# Editing a minibinder against adhesion G protein-coupled receptor E5

The target is the GAIN-B domain of human adhesion G protein-coupled receptor E5.

Target sequence: PFTYISPSNTELTLMIQERGDKNVTMGQSSARMKLNWAVAAGAEDPGPAVAGILSIQNMTTLLANASLNLHSKKQAELEEIYESSIRGVQLRRLSAVNSIFLSHNNTKELNSPILFAFSHLESSDGEAGRDPPAKDVMPGPRQELLCAFWKSDSDRGGHWATEGCQVLGSKNGSTTCQCSHLSSFAILMAHYDVE

Starting binder sequence: GRRFFRKGRQIELEDVEPFIIDGEPHLRFYVRDDGTNREISFFALLFGFSLEARRAIAADLLR

The predicted pose of the binder on its target:
Amino acid sequence: PFTYISPSNTELTLMIQERGDKNVTMGQSSARMKLNWAVAAGAEDPGPAVAGILSIQNMTTLLANASLNLHSKKQAELEEIYESSIRGVQLRRLSAVNSIFLSHNNTKELNSPILFAFSHLESSDGEAGRDPPAKDVMPGPRQELLCAFWKSDSDRGGHWATEGCQVLGSKNGSTTCQCSHLSSFAILMAHYDVE
Amino acid sequence: GRRFFRKGRQIELEDVEPFIIDGEPHLRFYVRDDGTNREISFFALLFGFSLEARRAIAADLLR
Repeated sequence: PFTYISPSNTELTLMIQERGDKNVTMGQSSARMKLNWAVAAGAEDPGPAVAGILSIQNMTTLLANASLNLHSKKQAELEEIYESSIRGVQLRRLSAVNSIFLSHNNTKELNSPILFAFSHLESSDGEAGRDPPAKDVMPGPRQELLCAFWKSDSDRGGHWATEGCQVLGSKNGSTTCQCSHLSSFAILMAHYDVE
Repeated sequence: GRRFFRKGRQIELEDVEPFIIDGEPHLRFYVRDDGTNREISFFALLFGFSLEARRAIAADLLR
């Protein structure tokens, strides 16, 4: 495993290994993953397989106004729990944007799910009046911790989505996700506005 | 280029460039392993990243 941190604190983690089927754990401070190496193997390339994690912390402009797409089943569950319609969702991103990739592979449906641990961002600046992220974040009323991925929709619109991923737990300043596909991921805290 | 380290071994990041495969945004990475003196290239799929964002990331990684 090879690790690099850029001048802008972007983290790049690479694993370059011959094809095989052993379990591998890789990552650095922003993100770690566990996978079986058979998942990383490219289809017909005789060279070594590559797996990588690119963690980008300073994504304020690209994703600042991103919305969450609530699956209709999820929305119905929330409306039953809160006995009210959902007017909107406010999002706070708790982690870097973590892009997970494999060499030459289609990763839309993995043969086995992959386990990720995504670290929560610390309060980066100590600005007065801002709530720093806690190490062990607990959702409050009408809040939910999400393992979200970026989904492109039609042309230039995009949104956060959660299908194919689930939160397994959150402790020690990170959230563990299990996902059946690869994408650009983030941990989000959702606050549901009800009426 | 930038060097990635593990004890006693170096990998150099030689180049990073934006790329599109099947309509999806990628970065193509070129690395050289000092131990084998071979160049390896591979693609990183970056869902949601515009060309401008990918150019900025590539430039930052190569600084």

Every structure here, and every gain, loss or tie in binding, is computed rather than measured.

Round 1. F42M and A44W change the binder's fourth strand, where Phe42 rests on target Leu14, Val50 and Phe101, and Ala44 meets that same Phe101. Do they leave binding better or worse than at the start? Prediction: Far worse, so the starting design stays. Met42 loses target Val50, Trp44 adds target Leu54 and Ser99, and the binder shifts. The large tryptophan may crowd the strand out of place, though the two edits are not tested separately.

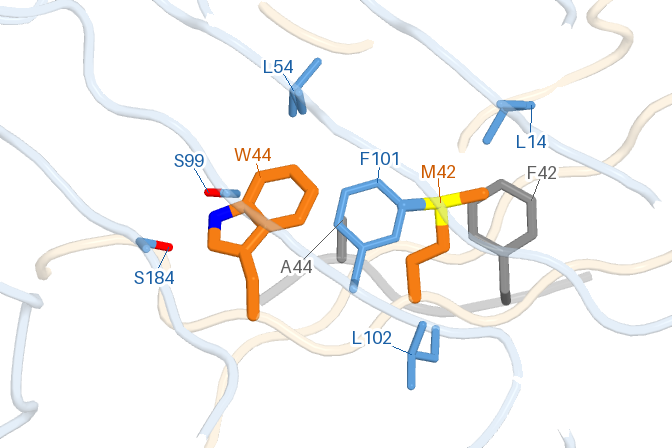
F42M and A44W near target Leu14, Leu54, Ser99 and Phe101, with the old binder overlaid on the new pose, old side chains gray, new ones orange and target residues blue. Here and below, any dashes link polar atoms that lie close in one sampled model; the discussion ignores those that don't recur across predictions.

Round 2. S50I replaces a binder loop serine that has no consistent contact with the target. How does this variant bind compared with the start? Prediction: Far more weakly, and the edit is dropped. The binder can no longer be placed reliably on the target. Contacts do not explain this, but the loop may need a small or polar residue to hold its shape.

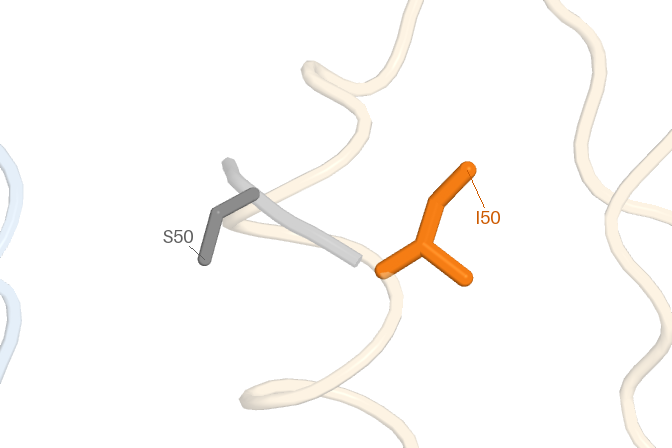
S50I, with the old binder overlaid on the new pose and no target residue near enough to draw.

Round 3. I40L and F42A both fall in the binder's fourth strand. Ile40 only grazes target Ile16 and Pro48, while Phe42 lies against target Leu14, Val50 and Phe101. How does the pair alter recognition of the target? Prediction: Recognition improves, and both edits are carried forward. Leu40 settles on target Pro48 and Val50, Ala42 keeps target Val50 and Phe101, and binder Phe29 now reaches Phe101 too. Removing a bulky ring may let its neighbours fit this hydrophobic patch more closely, although either edit could account for the gain.

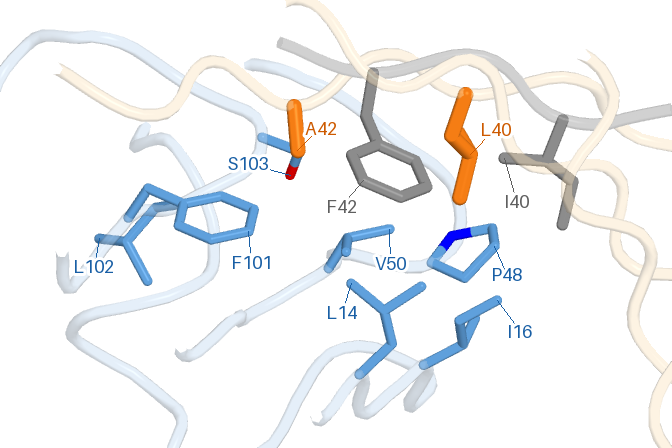
I40L and F42A beside target Leu14, Ile16, Pro48, Val50 and Phe101.

Round 4. F4V shrinks a first-strand binder residue that touches target Phe2 and Tyr4, and A42I enlarges the alanine facing target Val50 and Phe101. Is binding better or worse than in the best design so far? Prediction: Slightly worse, so neither edit is kept. Val4 retains its partners and adds target Thr3, while Ile42 trades target Phe101 for Leu14. The binder moves, and its Phe29 also loses target Phe101, which suggests that bulk at position 42 disturbs the nearby packing.

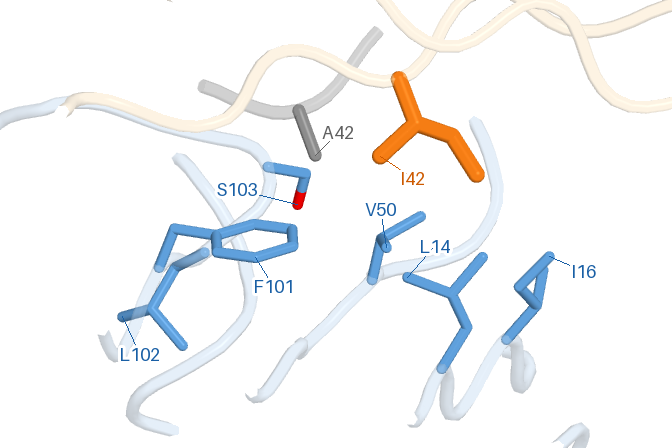
A42I among target Leu14, Ile16, Val50 and Phe101.

Round 5. L45S changes a fourth-strand binder residue whose backbone hydrogen-bonds to target Ser99 and Ser184, and L61W changes a helix residue lying on target Tyr4, Leu12 and Leu54. How does this variant bind compared with the best design so far? Prediction: Far more weakly, and it is set aside. Ser45 keeps the backbone bonds and adds a hydrogen bond to target Ser184. Trp61 spreads across target Tyr4 to Ser6 and Thr10 to Leu12, but leaves Leu54. A wider footprint need not mean a better fit, and either leucine may have been supporting the binder's own fold.

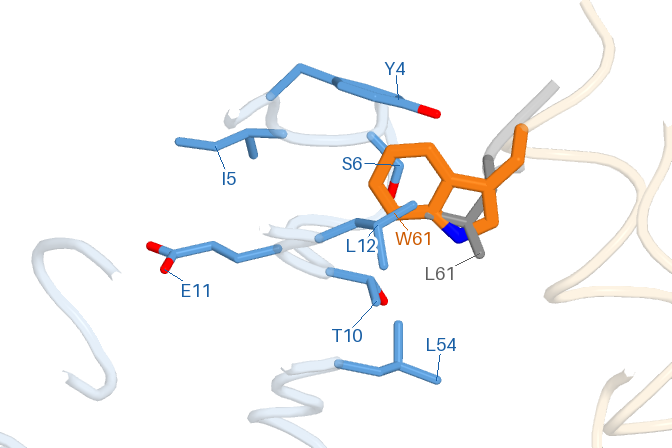
L61W with target Tyr4, Ile5, Ser6, Thr10, Glu11, Leu12 and Leu54.

Round 6. F29N puts asparagine in the binder's third strand, where Phe29 contacts target Leu12 and Phe101. What happens to recognition? Prediction: It worsens greatly, so Phe29 stays. No dependable bound arrangement emerges. A small polar amide is probably a poor substitute for a ring nestled against hydrophobic side chains.

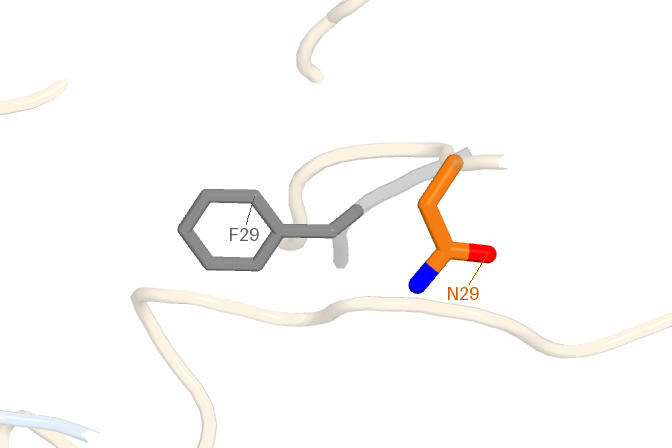
F29N, with the old binder superposed on the new pose and no target residue within drawing range.

Round 7. D33M replaces a third-strand binder aspartate that touches target Ile16. Does it leave binding better or worse? Prediction: Neither; binding looks about equal, and Asp33 is retained. Met33 keeps target Ile16 and extends to Gln17, Glu18 and Pro48. The extra contact may be too loose to repay the cost of restraining a flexible side chain.

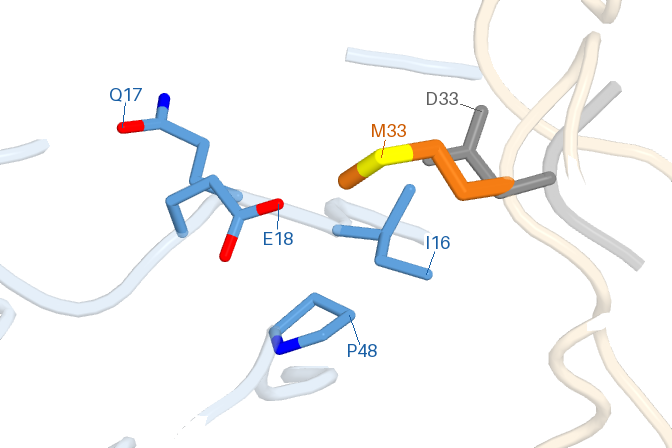
D33M beside target Ile16, Gln17, Glu18 and Pro48.

Round 8. I11F alters the binder's second strand, where Ile11 meets target Phe2 and Ile16, and F29M replaces the ring against target Leu12 and Phe101. How does this variant bind relative to the best design so far? Prediction: More weakly, and both edits are discarded. Phe11 adds target Leu14 and Met29 keeps both partners, so these contacts offer no clear explanation. Together with round 6, the result hints that position 29 benefits from a rigid aromatic ring, though crowding by Phe11 is also possible.

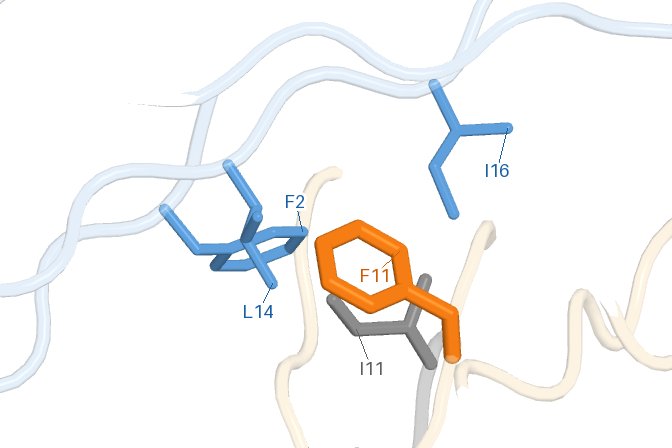
I11F with target Phe2, Leu14 and Ile16.

Round 9. R6I changes a binder loop arginine lying against target Pro1 and Phe2, and S41I changes a fourth-strand serine that just brushes target Ser103. How is recognition affected? Prediction: It worsens, so neither edit goes forward. Ile6 now contacts target Ile16, and Ile41 meets target Val50, while binder Ile11 loses target Phe2 and Ile16 and binder Leu40 loses target Pro48. The new hydrophobic side chains seem to compete with existing packing.

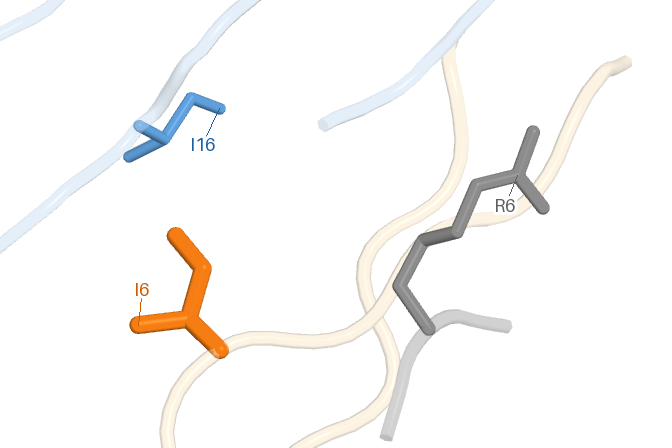
R6I near target Ile16, with the old binder overlaid on the new pose.

Round 10. F4S removes the binder ring that touches target Phe2 and Tyr4, and D34E lengthens a loop residue with no lasting target contact. Is binding better or worse for it? Prediction: Better, and both edits join the best design so far. Ser4 still touches target Phe2 and hydrogen-bonds to the backbone of target Pro1, while Glu34 remains unengaged. Binder Leu13 gains target Phe2, and binder Arg9 gains target Glu18. A small polar residue may suit the backbone at the start of the target chain, but a contribution from D34E cannot be excluded.

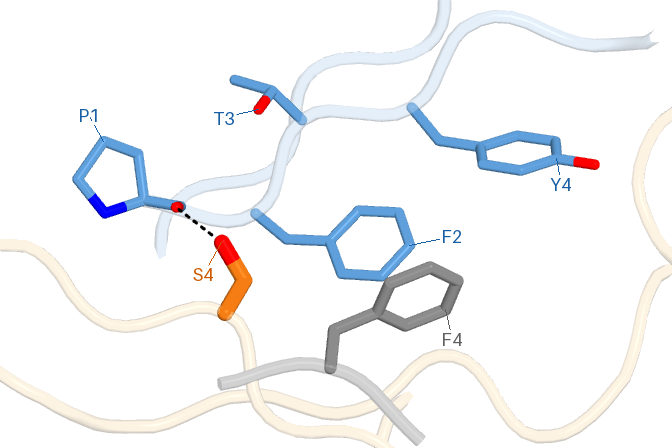
F4S beside target Pro1, Phe2, Thr3 and Tyr4.

Round 11. S4W replaces that binder serine next to target Pro1 and Phe2, and R63W replaces the binder's last residue, which leans on target Pro7. How does the variant bind compared with the best design so far? Prediction: About as tightly, and the edits are not adopted. Trp4 lies against target Phe2 and Thr3 and hydrogen-bonds to the latter's backbone, whereas Trp63 hardly reaches target Tyr4. Gains and losses may cancel, and small size is apparently not essential at binder position 4.

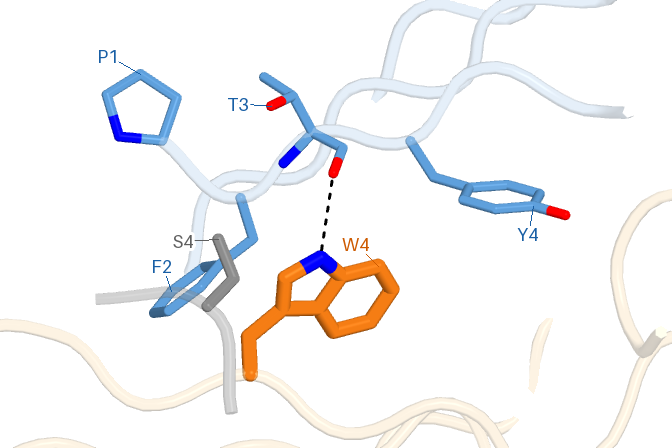
S4W with target Pro1, Phe2, Thr3 and Tyr4.

Round 12. L40F enlarges the binder leucine that now sits on target Ile16, Pro48 and Val50. How does it alter recognition? Prediction: Recognition is essentially unchanged, and Leu40 stays. Phe40 touches the same target residues, suggesting that this patch accepts either hydrophobic side chain and gains little from a ring.

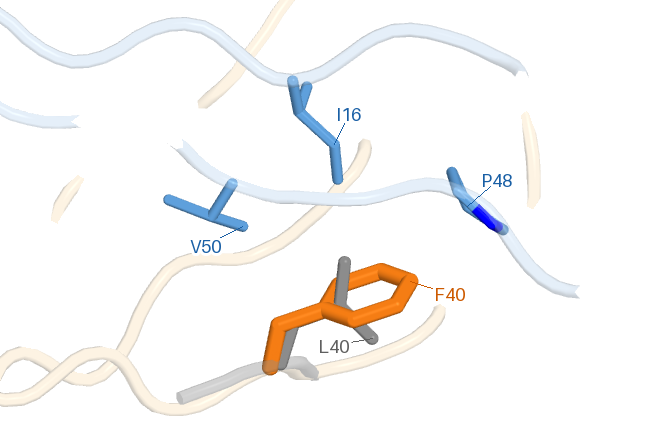
L40F against target Ile16, Pro48 and Val50.

Round 13. F43A trims a fourth-strand binder residue whose backbone pairs with that of target Leu102, and F47P replaces a loop ring touching target Trp150, Lys151, Ser152 and Gly157. Do they leave the binder holding the target more tightly or more loosely? Prediction: Neither; binding looks about equal, and the best design so far stands. Ala43 only skims target Phe101 and Leu102, while Pro47 rests on target Trp150 and hydrogen-bonds to it through its own backbone. Neither phenylalanine appears indispensable, although the new bond may offset some lost packing.

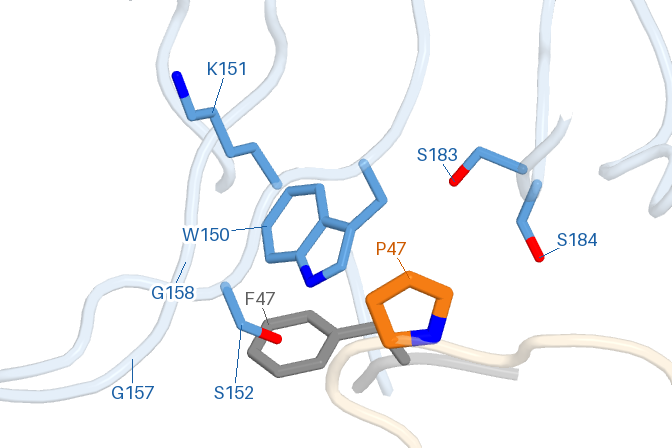
F47P near target Trp150, Lys151, Ser152 and Gly157.

Round 14. S41H and A44Y place rings in the binder's fourth strand, where Ser41 lightly touches target Ser103 and Ala44 sits against target Phe101. How does this variant's binding compare with the best design so far? Prediction: It is weaker, and both edits are dropped. The binder shifts, leaving His41 without a stable partner and Tyr44 only grazing target Phe101 and Leu102. As in round 1, a large residue at position 44 accompanies a displaced binder, so space there is probably limited.

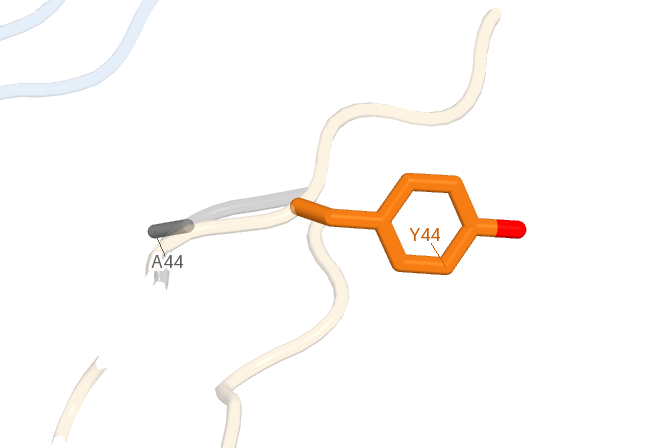
A44Y, with the old binder overlaid on the new pose and no target residue close enough to show.

Round 15. F5N changes a first-strand binder phenylalanine that makes no regular target contact. What does it do to recognition? Prediction: Recognition stays about the same, and Phe5 is retained. Asn5 forms a backbone-to-backbone hydrogen bond with target Pro1, while binder Arg6 loses its contact there. Such a bond needs no particular side chain, and the exchange seems to bring no net benefit.

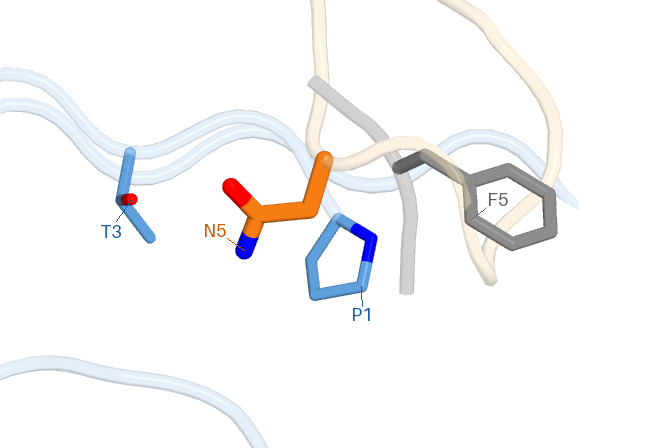
F5N beside target Pro1 and Thr3.

Round 16. F47D puts a negative charge in the binder loop where Phe47 contacts target Trp150, Lys151, Ser152 and Gly157. Does binding come out better or worse? Prediction: Slightly better, and the edit is carried forward. Asp47 stays against target Trp150 and Ser152 and hydrogen-bonds to both the side chain and backbone of that serine. A short carboxylate probably suits this partly polar surface because it can accept hydrogen bonds that the ring could not.

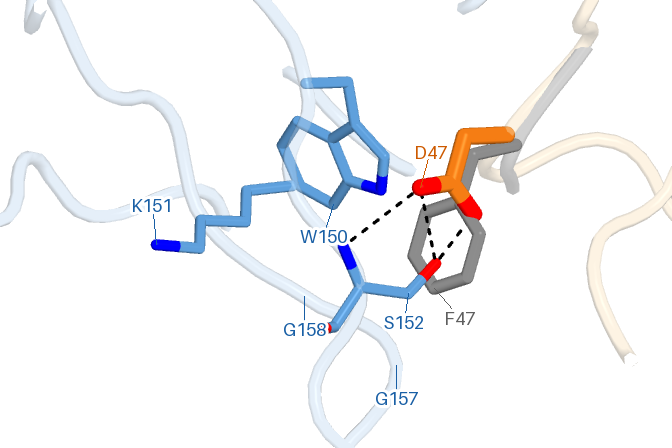
F47D with target Trp150, Lys151, Ser152 and Gly157.

Round 17. S4T changes the binder serine that now hydrogen-bonds to target Thr3 through both backbone and side chain. R9S shortens a binder loop arginine that touches target Ile16 and Pro48 and forms a salt bridge with Glu18. How does this variant bind compared with the best design so far? Prediction: About equally well, and neither edit is kept. Thr4 has no persistent contact, Ser9 meets target Pro1, and binder Arg6 picks up target Phe2 and Tyr4. This part of the interface seems able to rearrange and compensate.

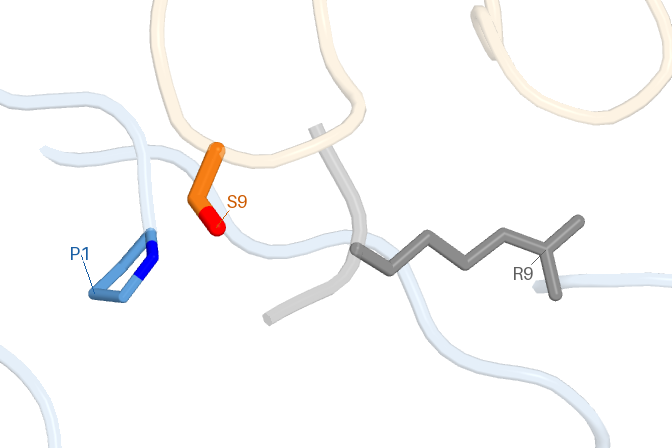
R9S near target Pro1, with the old binder superposed on the new pose.

The best design overall comes from round 16. It carries F4S, D34E, I40L, F42A and F47D, has a confidently modelled interface, and is predicted to bind far better than the start.

Final binder sequence: GRRSFRKGRQIELEDVEPFIIDGEPHLRFYVRDEGTNRELSAFALLDGFSLEARRAIAADLLR

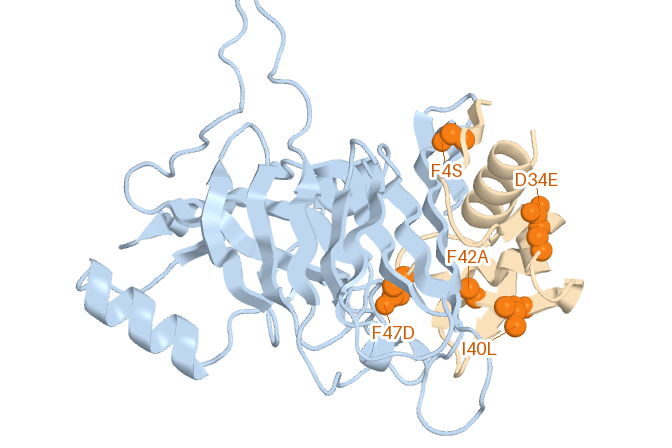
The whole final complex, with the target pale blue, the binder pale orange and side chains that differ from the start as orange spheres.

The predictions favor a binder that covers the target's hydrophobic strands without crowding them. That means an aromatic Phe29 against target Leu12, Leu54 and Phe101, small alanines at binder positions 42 and 44 beside that same Phe101, and leucine or phenylalanine at position 40 over target Ile16 and Val50. Binder Ile11 and Leu61 extend this hydrophobic surface, as do the untested Leu46, Phe49 and Ile57 around target Ile56.

Around that surface, the predictions favor polar partners: binder Asp47 for target Ser152, by a small margin, and possibly Ser4 for target Thr3, though that position tolerates varied side chains. In the model, the backbone at binder positions 43 and 45 also bonds to target Leu102, Ser99 and Ser184, and binder Asp60 bonds to target Ser6 and Ser8.

The clearest things to avoid in the binder are asparagine at position 29 and isoleucine at 50. Paired edits, where blame is less certain, also argue against large rings at 44, bulkier residues at 41, and the combinations of L45S with L61W and I11F with F29M. Added contacts alone are a poor guide to predicted binding, since several larger side chains touch more of the target in designs that fare no better.